An antibody at this site has to cover exposed hydrophobic side chains while also satisfying the charged residues and backbone groups that lie between them. The surface is a set of strands and loops on a bacterial maltose/galactoside acetyltransferase domain-containing protein, and the binder is an Fv. Nobody has measured binding here: every structure and outcome comes from a prediction model.

Target sequence: MELERVNMRDESYQASVQEIHRCGKLCFHINQTEPHSEEGRKLTDELFESPLPEGSVIFPPMQIDLGKNIKIGKNVIINHNLTCMSRGSIEIEDDVMIGPEVALLTANHDFADHWVLLCGKIHIKRNAWIGARAVILPGVTVGENAVVAAGAVVTKDVQANTVVGGNPARVIRRLEV

Starting design: VH: QVQLQESGPGLVKPSETLSLTCTVSGFSITGYFWHWVRQAPGKGLEWLGVILFRGRANYNTPFTSRLTISVDTSKNQFSLKLSSVTAADTAVYYCARDRYENIDHWGQGTLVTVSS VL: EIVLTQSPDFQSVTPKEKVTITCRASQSVEDALHWYQQKPDQSPKLLIKHATTLDSGIPSRFSGSGSGTDFTLTINSLEAEDAATYYCQQSRYTKSTFGQGTKLEIK

Predicted starting complex, target first:
């Protein structure tokens, strides 16, 4: 698993800072808007810079720092209190379900130099289920039909058709295809 | 405290459909696996099936043609239907909760007798 | 299709003795094997999870061991109240299975 180093001192990072502030303001307004309203949907479309695909929904409140870095497939259900640090990009494929209070963290700080981000893509494959309060760390792929149990801290890829749990998460059950 | 309560008719005629409901109290039914297990008089535990996320169910092989397990999240309940019953289906039926690792809670069980 | 075979099917035991019950899986279930106690006219009760971990409130005279295919439930210094039927169960797959049971009687 190779992580991209992003130096926050670089002038090129300033665009990310501006975008993070814009997304923060959008999240504030989304979180103050009646759920399921047309206004809330328009703000959410603006946050992701595209409309949500058919059958997909994300329930507020949410905290997303870089909405354009998140791709969401069809028939995805994301429950309330999602936290995304999406500098490393996030891809959520079709039919994924994400429970409340999940954190998708694509960036970490280098221990030796806190101005350096270590970024890695999070990829949640088709029909995966992410349990409430699970934490997914940078660079992790969650395989097709996998289940991440509630409260798990996922530090490594999750094989397709398995259930993982705990901190750090380990395989606790295998699903039949 | 988690409580599981089986309910349904205690007597079912041969060839008809056995229908049971498990009512869950103390927490939401969503996010767990839910089992049905039965025990014929004087016999051991027989696993019938489990219902997973998004209503996907897995059934014990001999029952795949007769057994349906379903969830009603609005009522916090899950159900068992077993069609074309015979006297061999007479048993105590248990519902049970699974937190992804193991069954940790059982209902009290309900006896269903198949008799004409 | 994982078959769990318990041994013995039945055992008459004396209080204070050590009792050993075995469970063999037809293929590896890793540590995903659990033990349940069922007293007459009662629901099963979880004793041991993941082969070795005592469930909350279970007396320390119960212990479990093994991994893979061969598992053991041990009762150190049997009590009269331990007269029951014991079942092993595997959860490595969503299609779970139970062993046939081991009945312990006090004599």
């Amino acid at each position: 698993m190779e992580l991209e180093r992003v130096n926050m001192r670089d002038e090129s990072y300033q665009a990310s800072v501006q975008e993070i502030h814009r997304c923060g303001k959008l999240c504030f307004h989304i979180n103050q808007t009646e759920p399921h309203s047309e206004e809330g949907r328009k703000l959410t479309d603006e946050l992701f810079e595209s409309p949500l695909p058919e059958g997909s929904v994300i329930f507020p409140p949410m905290q997303i720092d870089l909405g354009k870095n998140i791709k969401i497939g069809k028939n995805v259900i994301i429950n309330h209190n999602l936290t995304c640090m999406s500098r490393g990009s996030i891809e959520i494929e079709d039919d994924v379900m994400i429970g409340p209070e999940v954190a998708l963290l694509t960036a970490n700080h280098d221990f030796a130099d806190h101005w350096v981000l270590l970024c890695g893509k999070i990829h949640i494959k088709r029909n995966a289920w992410i349990g409430a309060r699970a934490v997914i760390l940078p660079g992790v792929t969650v395989g097709e039909n996998a289940v991440v149990a509630a409260g798990a801290v996922v530090t490594k890829d999750v094989q397709a058709n398995t259930v993982v749990g705990g901190n750090p998460a380990r395989v606790i059950r295998r699903l039949e295809v | 405290q988690v409580q599981l309560q089986e309910s349904g008719p205690g007597l079912v005629k041969p060839s008809e459909t056995l229908s049971l409901t498990c009512t869950v109290s103390g927490f939401s039914i969503t996010g767990y696996f839910w089992h049905w297990v039965r025990q014929a008089p004087g016999k051991g535990l027989e696993w019938l099936g489990v219902i997973l996320f998004r209503g996907r169910a897995n059934y014990n092989t001999p029952f795949t043609s007769r057994l349906t397990i379903s969830v009603d999240t609005s009522k916090n309940q899950f159900s068992l239907k077993l069609s074309s019953v015979t006297a061999a289906d007479t048993a105590v039926y248990y519902c049970a909760r699974d937190r992804y690792e193991n069954i940790d809670h059982w209902g009290q069980g309900t006896l269903v007798t198949v008799s004409s | 299709e994982i078959v769990l075979t318990q041994s013995p099917d039945f055992q008459s035991v004396t209080p204070k003795e050590k009792v050993t019950i075995t469970c063999r899986a037809s293929q590896s279930v890793e540590d995903a094997l659990h033990w349940y106690q069922q007293k007459p006219d009662q629901s099963p009760k979880l004793l041991i999870k993941h082969a070795t971990t005592l469930d909350s409130g279970i007396p320390s005279r119960f212990s479990g061991s093994g991994s893979g295919t061969d598992f053991t439930l041990t009762i150190n210094s049997l009590e009269a109240e331990d007269a029951a039927t014991y079942y092993c169960q595997q959860s490595r797959y969503t299609k779970s299975t139970f062993g046939q049971g081991t009945k312990l009687e006090i004599k």

Binder residues are marked HC (heavy chain) or LC (light chain), and unmarked residues belong to the target. Numbering is sequential along each chain and follows no antibody scheme.

In the starting model, CDR-H2 meets Asp95, Met97 and Trp129, CDR-H3 covers Val147 and pairs with Arg173, and CDR-L3 runs along Arg173 to Glu176. Each candidate is built on the best sequence so far, the working design, and compared with it.

The pair HC N102Y and LC T94V is worth a look, because it improves predicted binding. In CDR-L3, LC Val94 keeps the threonine's contact with Leu175 and adds a backbone-to-backbone hydrogen bond with Arg174. Replacing a hydroxyl with a methyl plausibly suits a leucine neighbour. HC position 102, in CDR-H3, only grazes Arg173 before and after, while HC Arg56 gains contact with Asn145. Neither mutation is tested alone, so they enter the working design with the credit undivided.

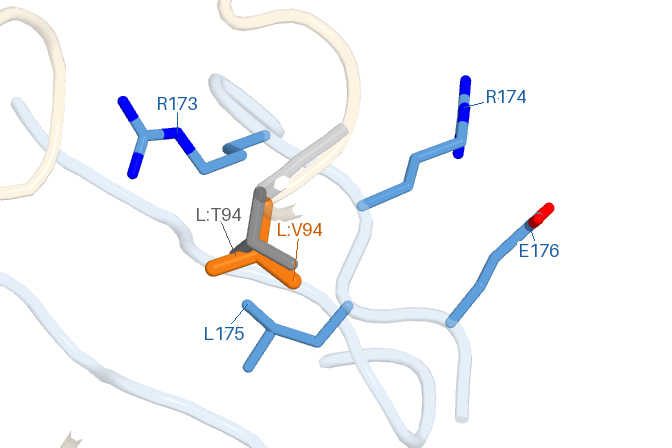
LC T94V, with the old side chain in gray, the new one in orange, and target residues Arg173 to Glu176 in blue. The close-ups each come from a single predicted structure, whose polar contacts are dashed; a bond that most other predictions lack is treated as absent in the text.

The sequence containing HC F53Y and LC Y93F is predicted to bind about as tightly as the working design. HC Tyr53, in CDR-H2, stays against Trp129 and hydrogen-bonds to the Asn127 backbone, but gives up Met97, and HC Arg56 loses Asn145. LC position 93 rests on Arg174 with or without its hydroxyl. The gains and losses may simply cancel, and neither mutation is kept.

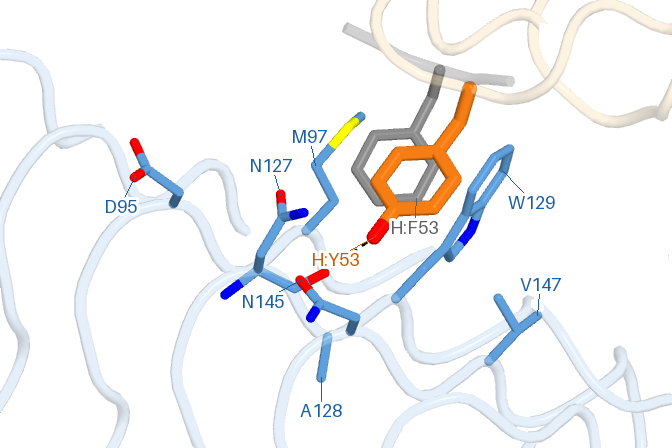
HC F53Y among target residues including Met97, Asn127 and Trp129.

With LC R92W, the binder is a stronger predicted hit than the working design. The old CDR-L3 arginine holds a positive charge close to Arg174. Tryptophan keeps the backbone hydrogen bond to that residue and lies against Val171, Ile172 and Arg174. The benefit probably combines relief of charge repulsion with a broad ring covering the strand. This mutation is carried forward.

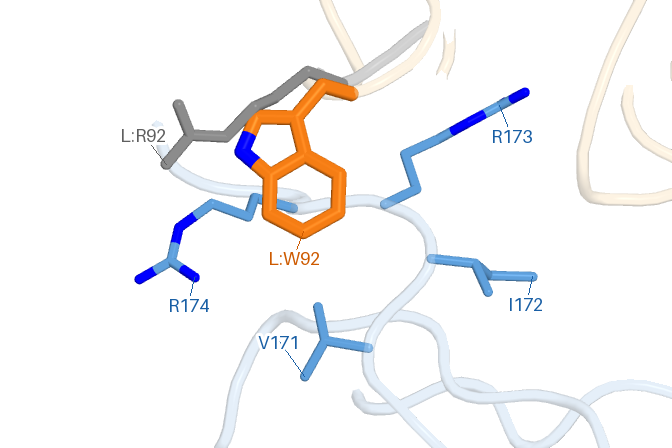
LC R92W beside target Val171, Ile172, Arg173 and Arg174.

The next change is LC A32S, in CDR-L1, and the computed outcome is essentially no change. Alanine just brushes Ile172, whereas serine hydrogen-bonds to its backbone. A hydroxyl has to give up water to make such a bond, which may be why it brings no clear gain. The alanine stays.

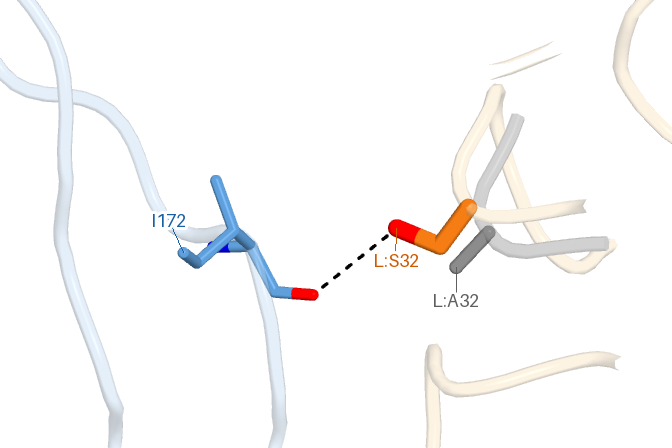
LC A32S beside target Ile172.

HC R54S with HC E101Y deserves attention, because it severely impairs modelled binding. In the working design, HC Arg54 in CDR-H2 hydrogen-bonds to the backbones of Asn75 and Asp95. HC Glu101 in CDR-H3 leans on Ile172 and bonds to Arg173 through its own backbone. The candidate cannot be placed reliably on the target, so there are no new contacts to interpret and either mutation could be responsible. Both are dropped.

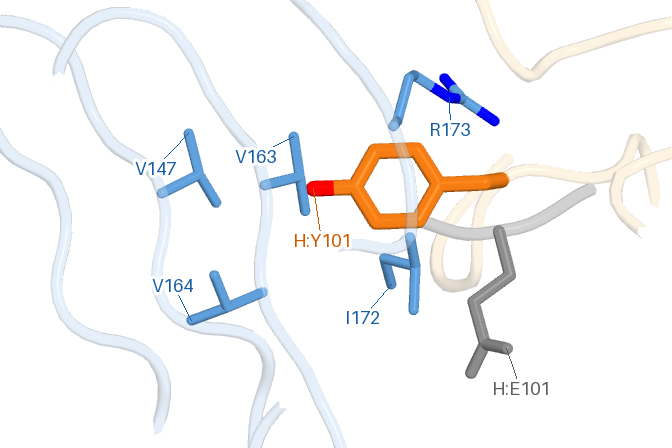
HC E101Y laid onto the earlier design's pose, near target Val163, Ile172 and Arg173.

The candidate containing HC L52F is expected to bind more tightly. Leucine at this CDR-H2 position hardly reaches Leu175, while phenylalanine makes real contact, suggesting that the ring fills a hydrophobic gap. The gain comes despite losing the HC Tyr100 backbone hydrogen bond to Arg173 and a salt bridge between LC Asp31 and Arg170. HC Phe52 joins the working design.

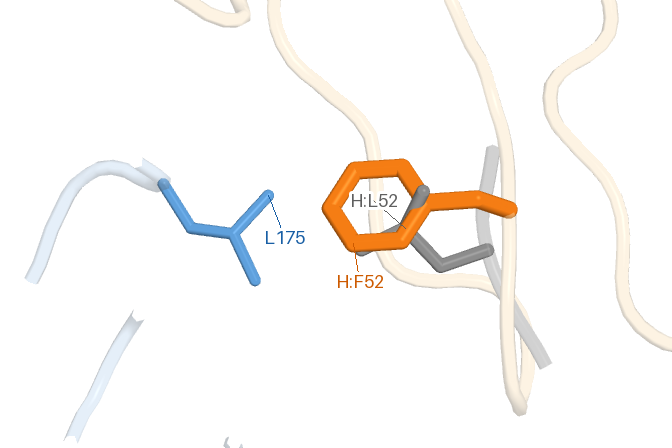
HC L52F beside target Leu175.

With HC R54Y and HC R56N, both in CDR-H2, the binder is a far weaker predicted hit. HC Tyr54 still touches Met97 but loses the hydrogen bonds to the Asn75 and Asp95 backbones. HC Asn56 has no stable contact, whereas the arginine bonds to the Asn145 backbone. Farther away, LC Val94 loses Arg173 and LC Lys95 loses Glu176, salt bridge included. Arginine's reach and multiple donors probably matter at one or both positions, and both arginines stay.

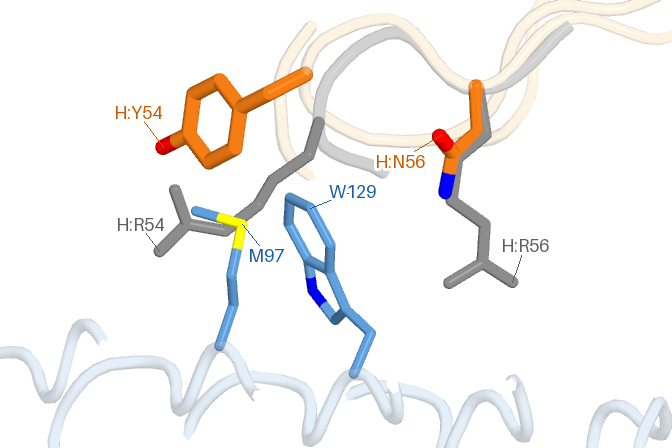
HC R54Y and HC R56N near target Met97 and Trp129, with the old binder laid onto the new pose.

A single change is made in CDR-H3, HC D98L, and the result is a steep decline in predicted binding. The aspartate forms a salt bridge with Arg173, and with leucine the model finds no trustworthy arrangement of the complex. Leucine cannot compensate the arginine's charge, which suggests that this ion pair anchors the interface. The mutation is rejected.

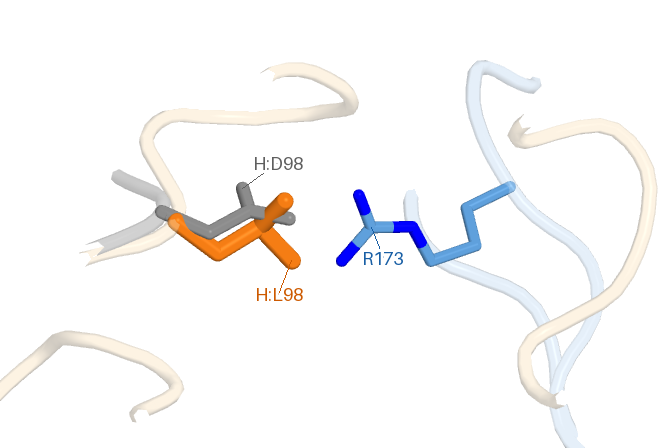
HC D98L laid onto the earlier design's pose, beside target Arg173.

HC R54Q with HC D98Y is worth examining, because it greatly weakens predicted binding. Glutamine is shorter than the arginine that reaches Asn75 and Asp95, and tyrosine removes the charge facing Arg173. No dependable pose emerges. Given the previous candidate, losing the aspartate could be enough, so this says little about the glutamine. Neither is kept.

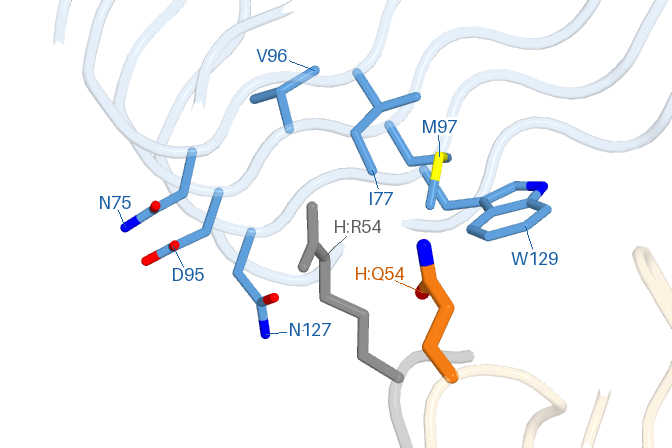
HC R54Q laid onto the earlier design's pose, near target Asn75, Asp95 and Met97.

The sequence containing HC T30L binds with about the same tightness in the model. This CDR-H1 threonine sits at the fringe of Trp129, and leucine makes no consistent target contact, so its extra hydrophobic surface apparently goes unused. The salt bridge from LC Asp31 to Arg170 returns without evident benefit. The working design is unchanged.

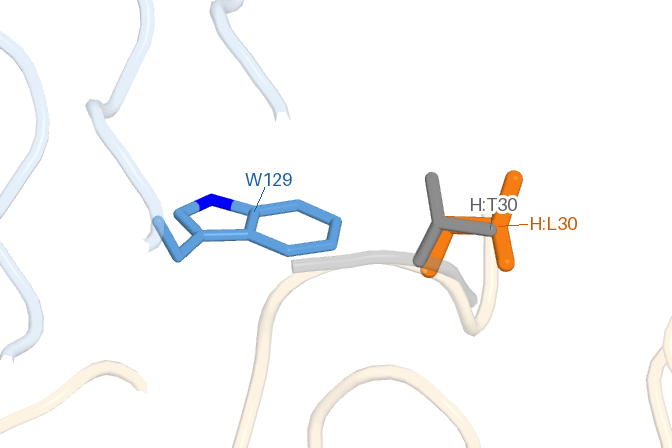
HC T30L near target Trp129.

With HC F53V and LC S91Y, the binder is predicted to be a much weaker hit. Valine scarcely reaches Trp129, where phenylalanine makes firm contact. LC Tyr91, in CDR-L3, keeps its backbone hydrogen bond to Arg173 and also presses against that residue. Meanwhile, HC Asp98 loses its salt bridge, HC Phe52 leaves Leu175, and HC Arg54 loses its bond to Asn75. Crowding near Arg173, lost contact at Trp129 or both could explain this, and the pair is discarded.

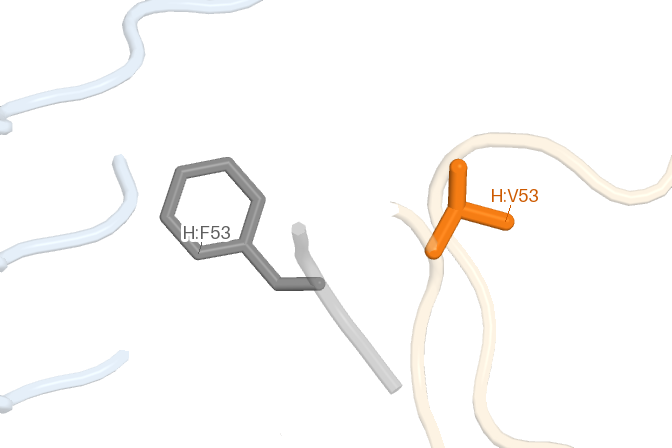
HC F53V, with the old binder laid onto the new pose and no target residue close enough to draw.

The change LC S91G is made alone, and computed binding stays about level. The hydrogen bond to Arg173 comes from the binder's backbone, so glycine preserves it. HC Tyr100 regains its backbone bond to Arg173 and HC Arg56 bonds to the Glu176 backbone, while LC Lys95 loses its salt bridge. The serine side chain looks dispensable, but it remains in the working design.

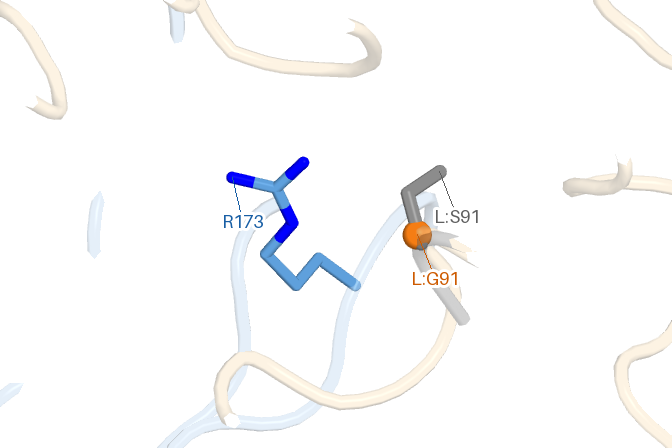
LC S91G beside target Arg173.

LC S91Y with LC V94S merits a look, because it sharply reduces predicted binding. In the working design, these positions make backbone hydrogen bonds to Arg173 and Arg174, and the valine rests on Arg173 and Leu175. The candidate has no reliable placement. Both candidates with LC Tyr91 fare badly, which casts suspicion on bulk there, but serine also removes nonpolar surface at LC position 94. Neither mutation goes forward.

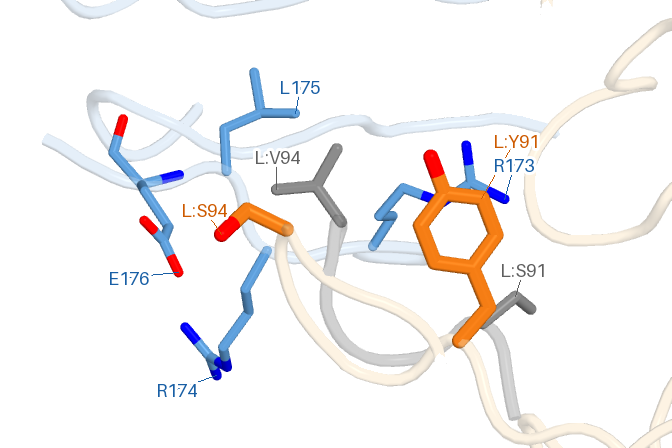
LC V94S and LC S91Y laid onto the earlier design's pose, along target Arg173 to Glu176.

The sequence containing HC E101Y and LC Y93Q is expected to bind far more loosely. The original residues lie against Ile172 and Arg174 respectively, and the new complex is too uncertain to show what replaces those contacts. HC E101Y again accompanies a large loss, but again has a partner, so its own effect is unresolved. Both are set aside.

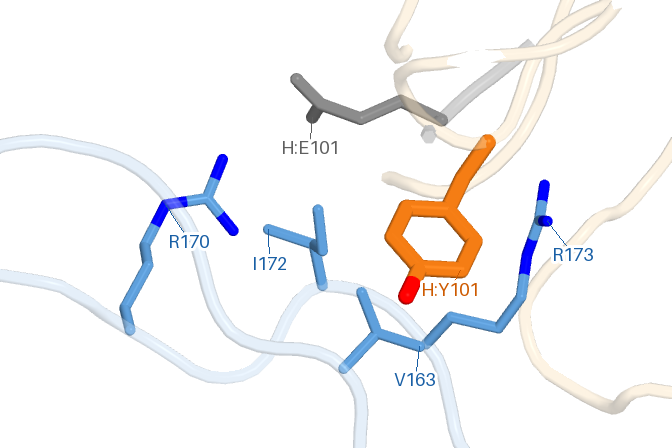
HC E101Y laid onto the earlier design's pose, near target Val163, Arg170, Ile172 and Arg173.

With HC F53I, the binder is a comparable predicted hit to the working design. Isoleucine holds the contact with Trp129 and adds Val147. An aromatic ring therefore seems optional, provided that the side chain brings enough nonpolar surface to the tryptophan. With no clear gain, phenylalanine stays.

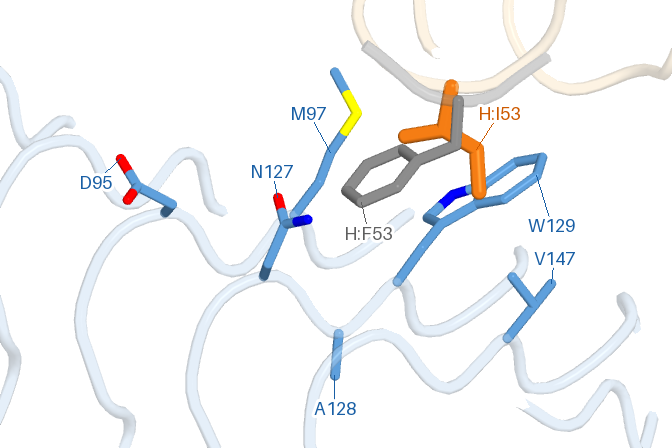
HC F53I among target residues including Met97, Trp129 and Val147.

The same substitution is made next door, HC F52I, and the outcome is a decline in modelled binding. Isoleucine loses the contact with Leu175 and only skims Trp129. New contact between HC Phe33 and Val163, and the restored bridge from LC Asp31 to Arg170, do not make up for it. Since leucine also falls short here, reach or ring shape seems to matter beyond hydrophobicity. HC Phe52 is retained.

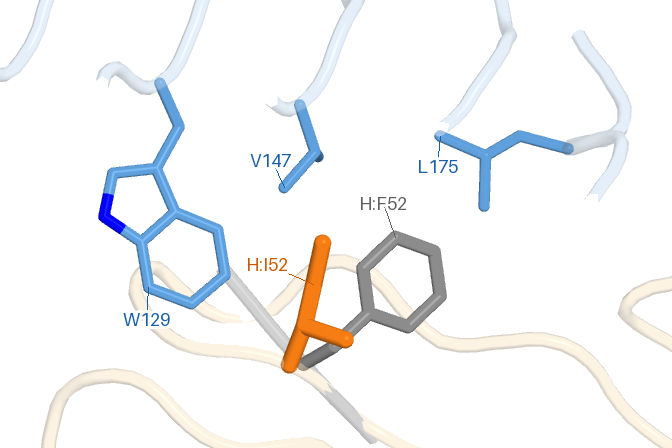
HC F52I near target Trp129, Val147 and Leu175.

The best design of the series carries HC L52F, HC N102Y, LC R92W and LC T94V. Its predicted binding is far better than that of the start, although the interface is modelled with only moderate confidence.

Final design: VH: QVQLQESGPGLVKPSETLSLTCTVSGFSITGYFWHWVRQAPGKGLEWLGVIFFRGRANYNTPFTSRLTISVDTSKNQFSLKLSSVTAADTAVYYCARDRYEYIDHWGQGTLVTVSS VL: EIVLTQSPDFQSVTPKEKVTITCRASQSVEDALHWYQQKPDQSPKLLIKHATTLDSGIPSRFSGSGSGTDFTLTINSLEAEDAATYYCQQSWYVKSTFGQGTKLEIK

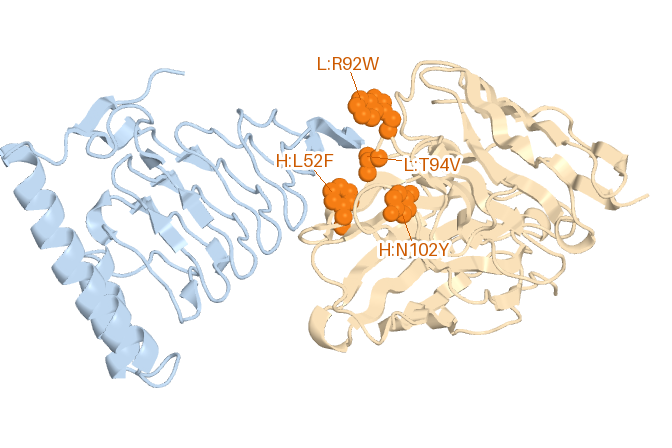
The whole final complex, with the target in pale blue, the binder in pale orange, and side chains that differ from the start as orange spheres.

The predictions favor a binder that grips the stretch from Val171 to Glu176. That means an acidic HC Asp98 opposite Arg173, a broad, uncharged LC Trp92 beside Arg174, and an aromatic HC Phe52 reaching Leu175, each supported by a single-mutation comparison. CDR-L3 adds backbone hydrogen bonds and a small hydrophobic LC Val94, though the valine is only tested in combination. On the neighbouring surface, HC Tyr100 covers Val147, Ala149 and Ala150, and HC position 53 accepts either a ring or isoleucine against Trp129. Paired mutations also argue for keeping long hydrogen-bond donors at HC Arg54 and perhaps HC Arg56.

The predictions disfavor removing the acid that faces Arg173, placing arginine at LC position 92, and using leucine or isoleucine at HC position 52. Tyrosine at LC position 91 or HC position 101 is suspect, although neither is isolated. Extra polar contacts at the rim bring little predicted benefit, so the priority is to cover the hydrophobic side chains while preserving the central ion pair.